Researcher: The target is a STAS domain-containing protein from Betaproteobacteria, possibly a single domain of it. The site is mostly helical, with hydrophobic and charged side chains, and the binder is a 71-residue minibinder.

Target sequence: MINFNKSQWNLSGDLTIEKIPTIIELIKKQKTDKKTIIDFSKVTSIDTSTLSLIFELQREAKKNQSHFTFKNLPKNLNSLAKLYGVEDLISSLH

Starting binder: SRVLEEFEREAKKLGFSEDEIFDESGKFLYFTARLVKKREEAEGELSEEEIEEIGFEAAFIYLDYLASKLQ

Structure prediction before any mutation:
Amino acid sequence: MINFNKSQWNLSGDLTIEKIPTIIELIKKQKTDKKTIIDFSKVTSIDTSTLSLIFELQREAKKNQSHFTFKNLPKNLNSLAKLYGVEDLISSLH
Amino acid sequence: SRVLEEFEREAKKLGFSEDEIFDESGKFLYFTARLVKKREEAEGELSEEEIEEIGFEAAFIYLDYLASKLQ
């Protein structure tokens, strides 16, 4: 699930293959501020499809000339990103 | 970096633009996730090496799909 609260979007529960297409469609319809925090603190499950969400967020940021800062990334999401060579897309914590 | 770098390199050879490749990379990763899940359902938990290997298998399949769209 995703909750849009101004400049902080809160992800929660399962971010897995069954949910990712719905979350992407919601993100595409959402108006984006110049800077938005994406908070993973309540995420309970991820899989490889979670990386496709990260790609969509970065595409939306480029399109809207905006920036996403990712917070509280699950450890296994970082591991998957490294395996597939996309760690630069999610290592924006500094 | 090898899985996605390989996918992007081969898609560029097929004639896709950087914007098109970036869009297809997201779809490719979702397709890969479906293959990983299907394998996990059949065989149980997979190692990191197995997940990476599925990534290369998925790249081959998805690139073949992309090539067919140019027909």

How do they meet?

Modeller: Every structure and binding outcome here is a computed prediction rather than a measurement. The binder's second helix lies across target Ile17, Thr48, Phe55 and Arg59, while its first and third helices reach the region around target Tyr84.

Researcher: What happens with binder arginine 34 to lysine? In helix 2, the arginine touches target Ile17.

Modeller: Predicted affinity rises, and this design becomes the current lead. Lysine keeps both the positive charge and the Ile17 contact, so the contacts don't explain the gain.

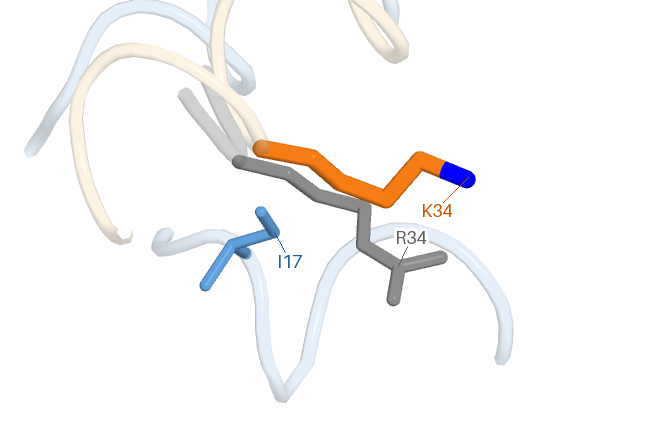
Arginine 34 to lysine beside target Ile17, with the old side chain gray, the new one orange and target residues blue. Only one of the repeated predictions is pictured each time, with dashes for its possible hydrogen bonds; the description keeps to bonds found in a majority of the models.

Researcher: And serine 1 to glutamine with valine 3 to tyrosine? The terminal serine has no steady partner; the valine, in helix 1, touches target Tyr84.

Modeller: That is a large predicted loss, and neither is kept. The binder has no reliable placement. Tyrosine may crowd Tyr84, but the replacements can't be judged separately.

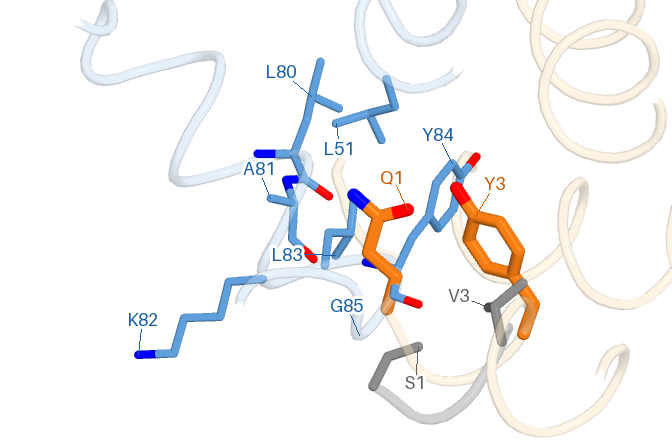
Serine 1 to glutamine and valine 3 to tyrosine, overlaid on the earlier pose near target Tyr84.

Researcher: What about leucine 4 to alanine? This helix 1 leucine rests against target Phe55 and Val86, and its backbone hydrogen-bonds to that of target Tyr84.

Modeller: It is expected to be a much weaker binder, so leucine stays. No dependable pose emerges, probably because alanine is too short to fill that hydrophobic space.

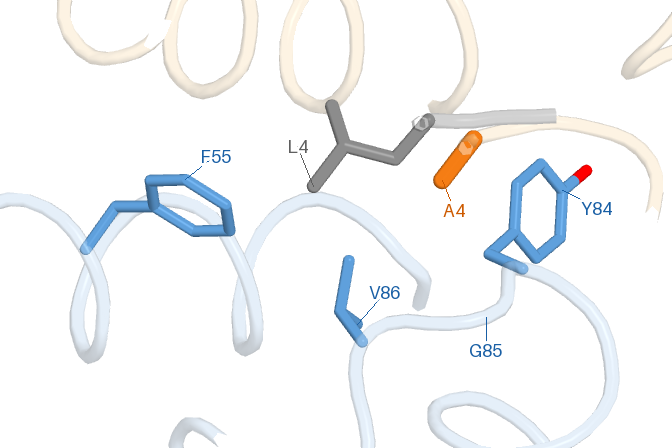
Leucine 4 to alanine near target Phe55 and Val86.

Researcher: Take valine 3 to isoleucine with isoleucine 51 to glycine. Both original residues touch target Tyr84; binder Ile51, in helix 3, also hydrogen-bonds to it through the backbone and contacts target Leu83.

Modeller: Predicted affinity falls, and the current lead stands. The pose becomes uncertain. Glycine could cost packing and helix stability, though its effect isn't isolated.

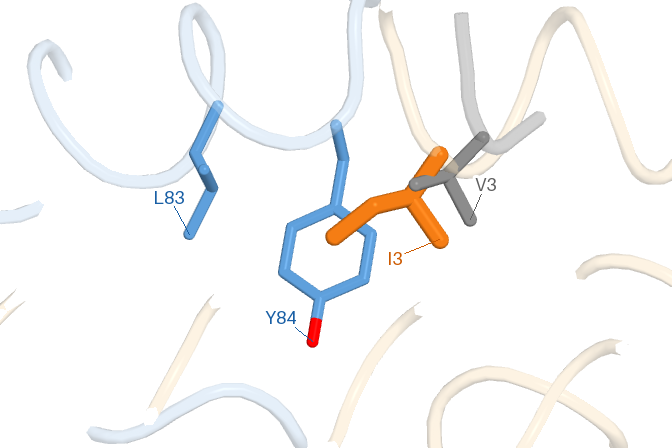
Valine 3 to isoleucine near target Leu83 and Tyr84.

Researcher: How does isoleucine 51 to methionine fare, against the same Leu83 and Tyr84?

Modeller: It brings a predicted gain and is carried forward. Methionine keeps the Leu83 contact and hydrogen bond but loses the Tyr84 packing, while binder Leu29 loses touch with target Ser52. An unbranched, flexible chain may simply fit more comfortably.

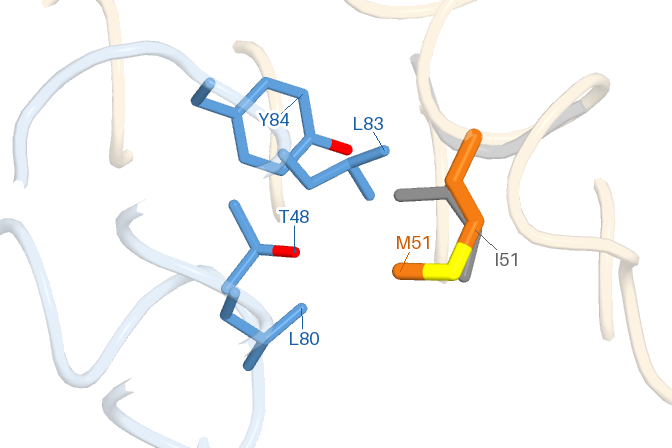
Isoleucine 51 to methionine near target Leu83 and Tyr84.

Researcher: And alanine 33 to methionine? In helix 2, the alanine sits against target Thr48 and Ser49.

Modeller: Predicted affinity falls sharply, so alanine stays. The binder can't be placed with confidence, suggesting too little room for a long side chain.

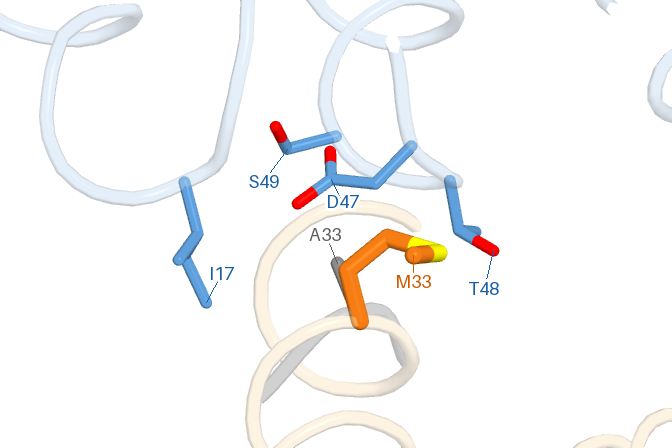
Alanine 33 to methionine, overlaid on the earlier pose near target Thr48 and Ser49.

Researcher: What about leucine 4 to alanine with alanine 33 to glutamate? The leucine meets target Phe55 and Val86; the alanine meets Thr48 and Ser49.

Modeller: The pair is dropped after a large predicted loss, with no trustworthy pose. Shortening residue 4 was already damaging alone, so this says little about glutamate.

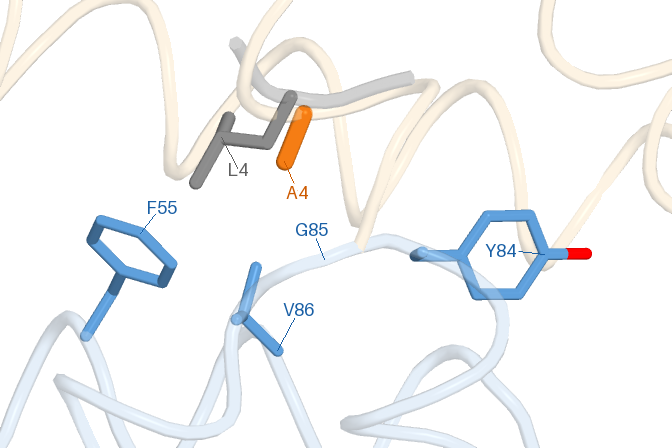
Leucine 4 to alanine, overlaid on the earlier pose near target Phe55 and Val86.

Researcher: Consider phenylalanine 16 to leucine with methionine 51 to isoleucine. The phenylalanine, in a loop, has no steady target contact; the methionine touches target Leu83.

Modeller: This design is expected to bind much more weakly and is set aside. Binder Ile51 and Leu29 both gain packing against target Tyr84, so more contact needn't help. The reversal undoes an earlier gain, and Leu16 might also disturb the binder's fold.

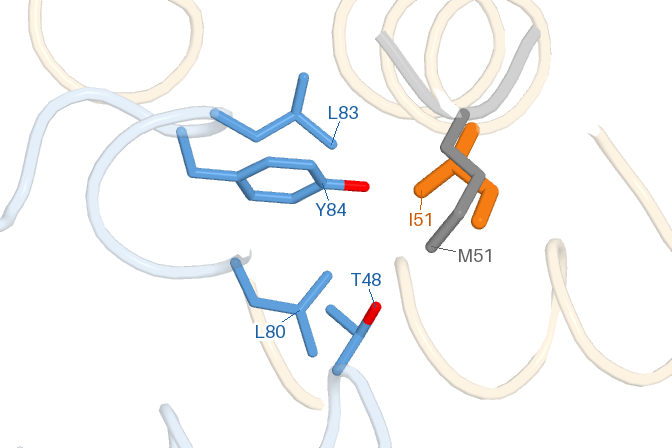
Methionine 51 to isoleucine near target Leu83 and Tyr84.

Researcher: And glycine 26 to tyrosine with lysine 34 to methionine? In helix 2, the glycine just grazes target Ser52 and Phe55, and the lysine touches target Ile17.

Modeller: Predicted affinity falls steeply; neither is kept. Tyrosine meets Phe55, methionine retains Ile17, and binder Leu29 regains Ser52. The contacts don't explain the loss, though added bulk or lost charge might.

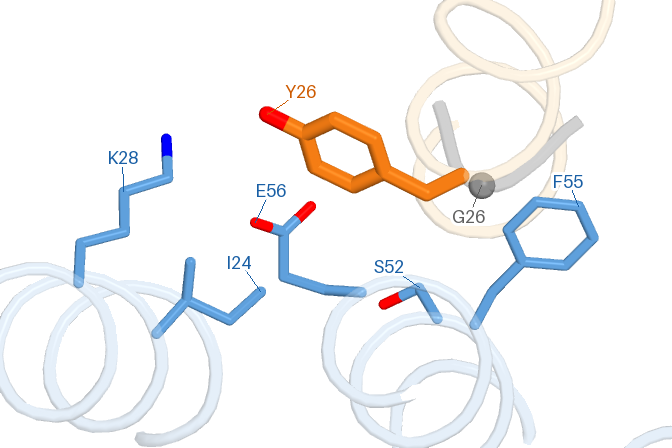
Glycine 26 to tyrosine near target Ser52, Phe55 and Glu56.

Researcher: What does glycine 26 to threonine do alone, beside that same Ser52 and Phe55?

Modeller: It gives a large predicted loss, so glycine stays. Threonine contacts Ser52, and I infer that its bulk hinders the helix's close approach.

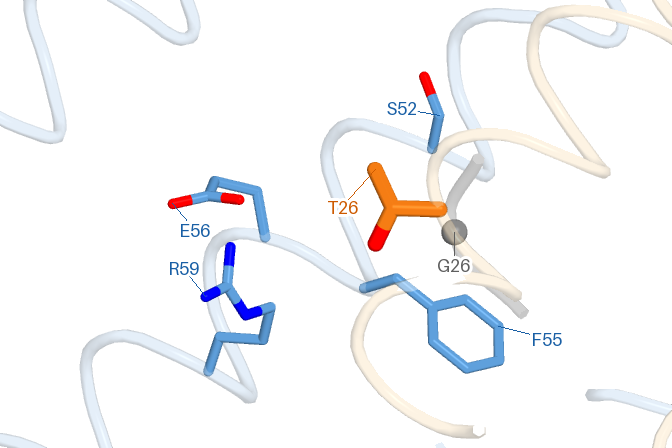
Glycine 26 to threonine near target Ser52 and Phe55.

Researcher: How about leucine 29 to isoleucine with methionine 51 to lysine? The helix 2 leucine touches target Phe55, and the methionine target Leu83.

Modeller: A much weaker binder is expected, and the current lead stands. Its placement is unresolved. Branching near the backbone at 29 or a charge beside Leu83 could be responsible.

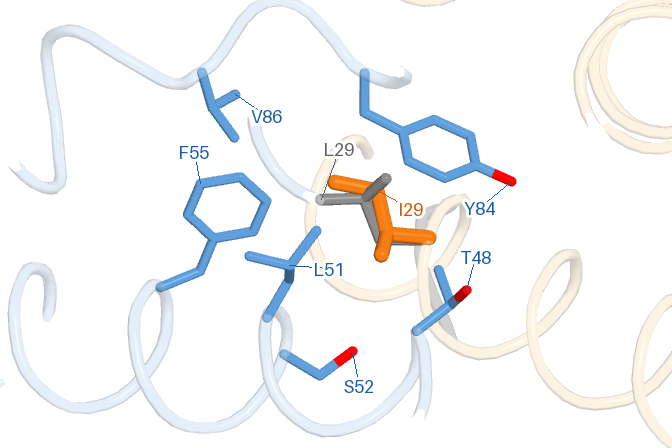
Leucine 29 to isoleucine near target Leu51, Ser52 and Phe55.

Researcher: And glycine 26 to isoleucine with alanine 33 to histidine? The glycine brushes target Ser52 and Phe55; the alanine meets target Thr48 and Ser49.

Modeller: The predicted loss is large, and both are discarded. No reliable pose forms, consistent with crowding where single enlargements already fared poorly.

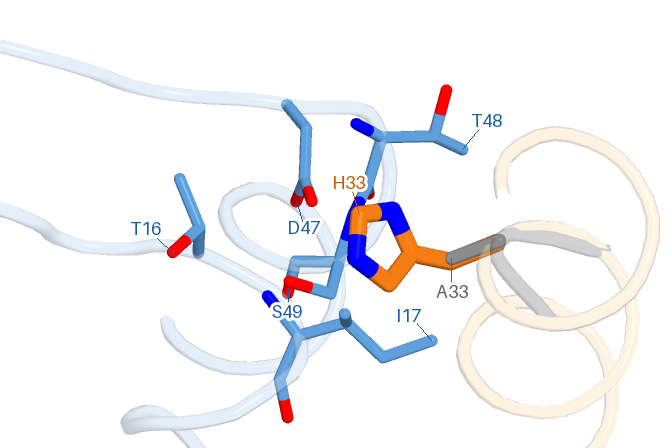
Alanine 33 to histidine, overlaid on the earlier pose near target Thr48 and Ser49.

Researcher: Take leucine 4 to isoleucine with phenylalanine 22 to leucine. Binder Leu4 touches target Phe55 and Val86; binder Phe22, in helix 2, touches target Phe55, Gln58 and Arg59.

Modeller: This is expected to be a stronger binder, and both join the current lead. Those contacts persist, and binder Ile4 adds target Gly85. The hydrophobic fit around Phe55 may improve, but neither replacement earns the credit alone.

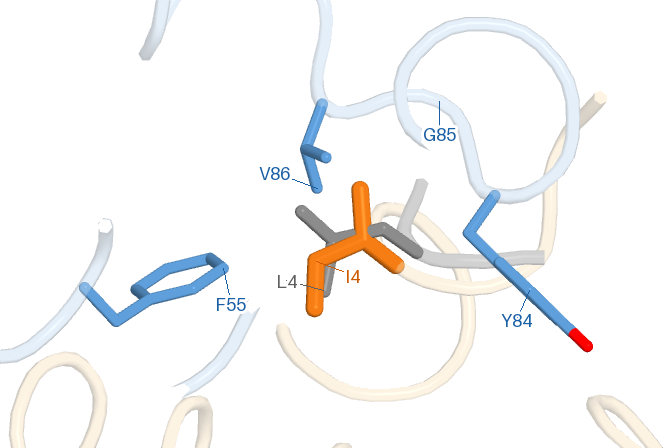
Leucine 4 to isoleucine near target Phe55, Gly85 and Val86.

Researcher: What about aspartate 19 to tyrosine with phenylalanine 56 to tyrosine? The helix 2 aspartate forms a salt bridge with target Lys62; the helix 3 phenylalanine has no steady target partner.

Modeller: Predicted affinity rises, and both are kept. Binder Tyr19 trades the bridge for packing and a hydrogen bond with target Arg59, while binder Asp23 now lies near the like-charged target Glu56. Binder Tyr56 stays off the interface but could act through the fold, so the source of the gain is unclear.

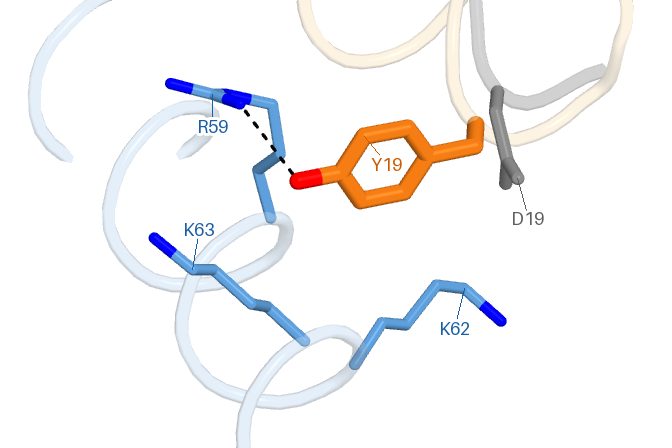
Aspartate 19 to tyrosine near target Arg59 and Lys62.

Researcher: And aspartate 23 to glutamate with methionine 51 to arginine? The helix 2 aspartate forms a salt bridge with target Arg59; the methionine touches target Leu83.

Modeller: Predicted affinity falls a long way, so neither stays. Glutamate touches Arg59 without the bridge. Arginine retains methionine's contacts and binder Glu52 reaches Leu83, but binder Ser1 loses a hydrogen bond to Leu83's backbone. Either replacement could contribute.

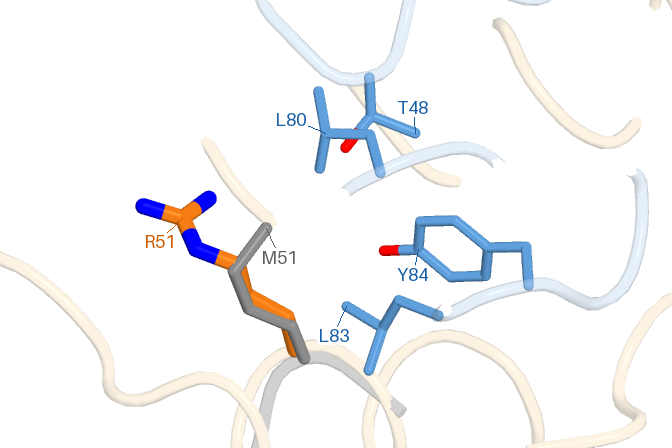
Methionine 51 to arginine near target Leu83 and Tyr84.

Researcher: How does tyrosine 30 to leucine fare? This helix 2 tyrosine touches target Ile17, Ile20, Pro21 and Ser49, and hydrogen-bonds to Ile17's backbone.

Modeller: With a large predicted loss, it is dropped. Leucine reaches target Ile20, Ser49 and Ser52 but loses Ile17 and Pro21. Both the ring and its hydroxyl probably matter.

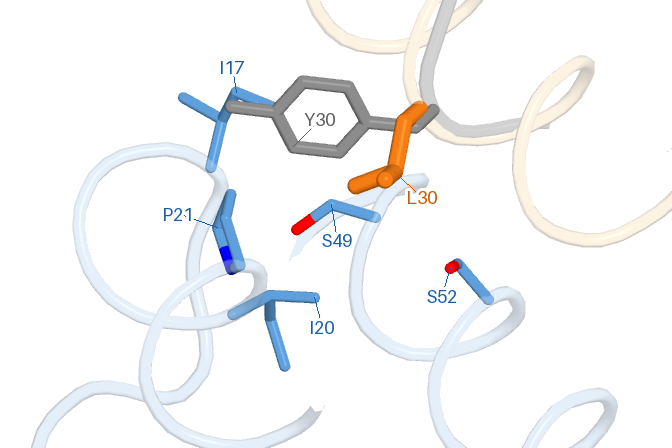
Tyrosine 30 to leucine near target Ile17, Ile20 and Pro21.

Researcher: Consider tyrosine 19 to aspartate with aspartate 23 to glutamate. Both existing residues engage target Arg59.

Modeller: Predicted affinity is about level, and the current lead remains. Binder Asp19 bridges to target Lys62 again, and binder Glu23 bridges to Arg59. This charged patch seems to accept alternative pairings.

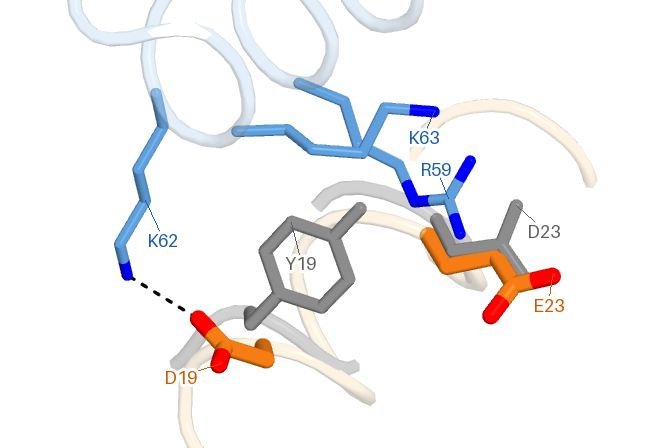
Tyrosine 19 to aspartate and aspartate 23 to glutamate near target Arg59 and Lys62.

Researcher: And tyrosine 19 to aspartate with methionine 51 to arginine, where the old residues touch target Arg59 and Leu83 respectively?

Modeller: That is expected to be a far weaker binder and isn't kept. The bridge to target Lys62 returns, and arginine preserves methionine's contacts. Since aspartate was tolerated in the previous pair, charge beside hydrophobic Leu83 is the likelier cause, though it isn't isolated.

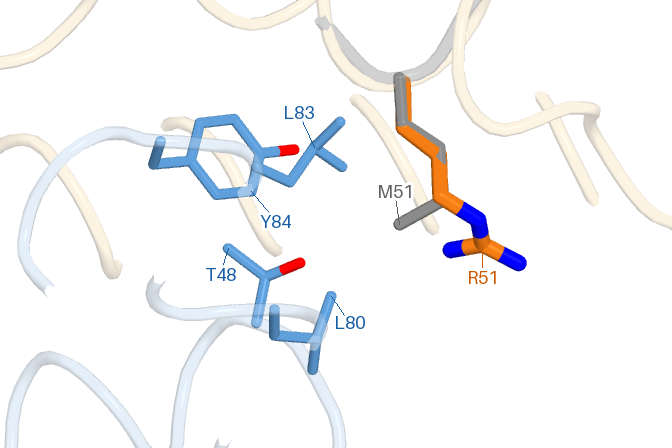
Methionine 51 to arginine near target Leu80, Leu83 and Tyr84.

Researcher: What about threonine 32 to isoleucine with methionine 51 to arginine? The helix 2 threonine touches target Thr48 and Tyr84, and the methionine target Leu83.

Modeller: The result is a large predicted loss, leaving the current lead in place. The pose is uncertain. Arginine is again a suspect, so isoleucine's own effect is unknown.

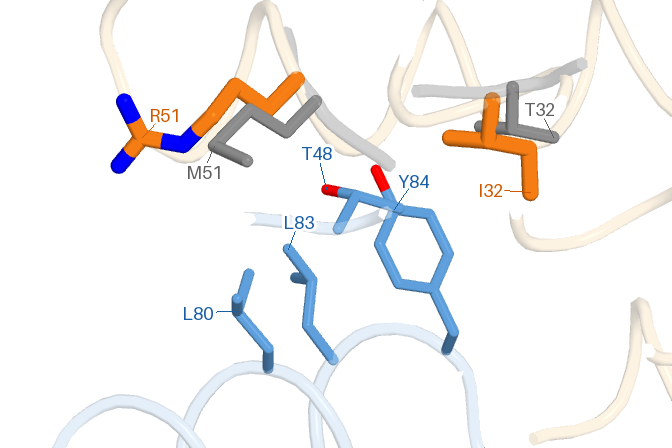
Threonine 32 to isoleucine and methionine 51 to arginine, overlaid on the earlier pose near target Thr48, Leu83 and Tyr84.

Researcher: Which design comes out best overall?

Modeller: The predictions favor this one: SRVIEEFEREAKKLGFSEYEILDESGKFLYFTAKLVKKREEAEGELSEEEMEEIGYEAAFIYLDYLASKLQ

It carries leucine 4 to isoleucine, aspartate 19 to tyrosine, phenylalanine 22 to leucine, arginine 34 to lysine, isoleucine 51 to methionine and phenylalanine 56 to tyrosine. It is expected to be a much stronger binder than the start, with a confidently modelled interface.

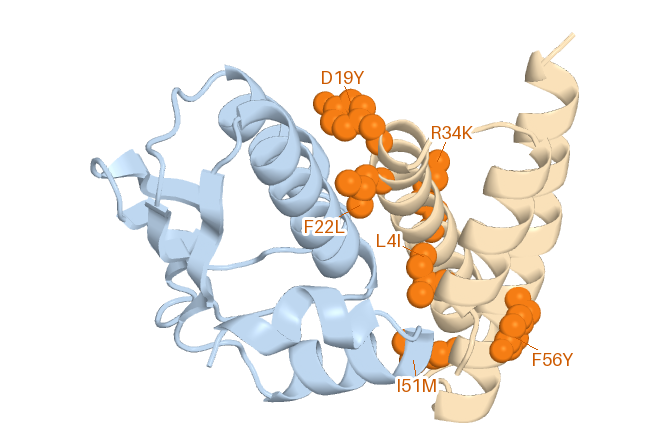
The final complex, with the target pale blue, the binder pale orange and side chains that differ from the start as orange spheres.

Researcher: So what does this target want from a binder?

Modeller: The predictions favor hydrophobic cover for target Phe55, supplied by binder Ile4, Leu22 and Leu29. They favor tyrosine at binder position 30, reaching target Ile17's backbone, and methionine at 51 beside target Leu83. Binder Val3 and Thr32 rest against target Tyr84, and lysine is preferred to arginine at binder position 34. Binder Lys37 pairs with target Glu18, though it is never varied. Binder positions 19 and 23 allow some choice of polar partners for target Arg59 and Lys62.

On the binder, the predictions argue against enlarging Gly26 or Ala33, shrinking residue 4 to alanine, or exchanging Tyr30 for leucine. Positive charge at 51 also looks unfavorable, although it only ever appears alongside another replacement.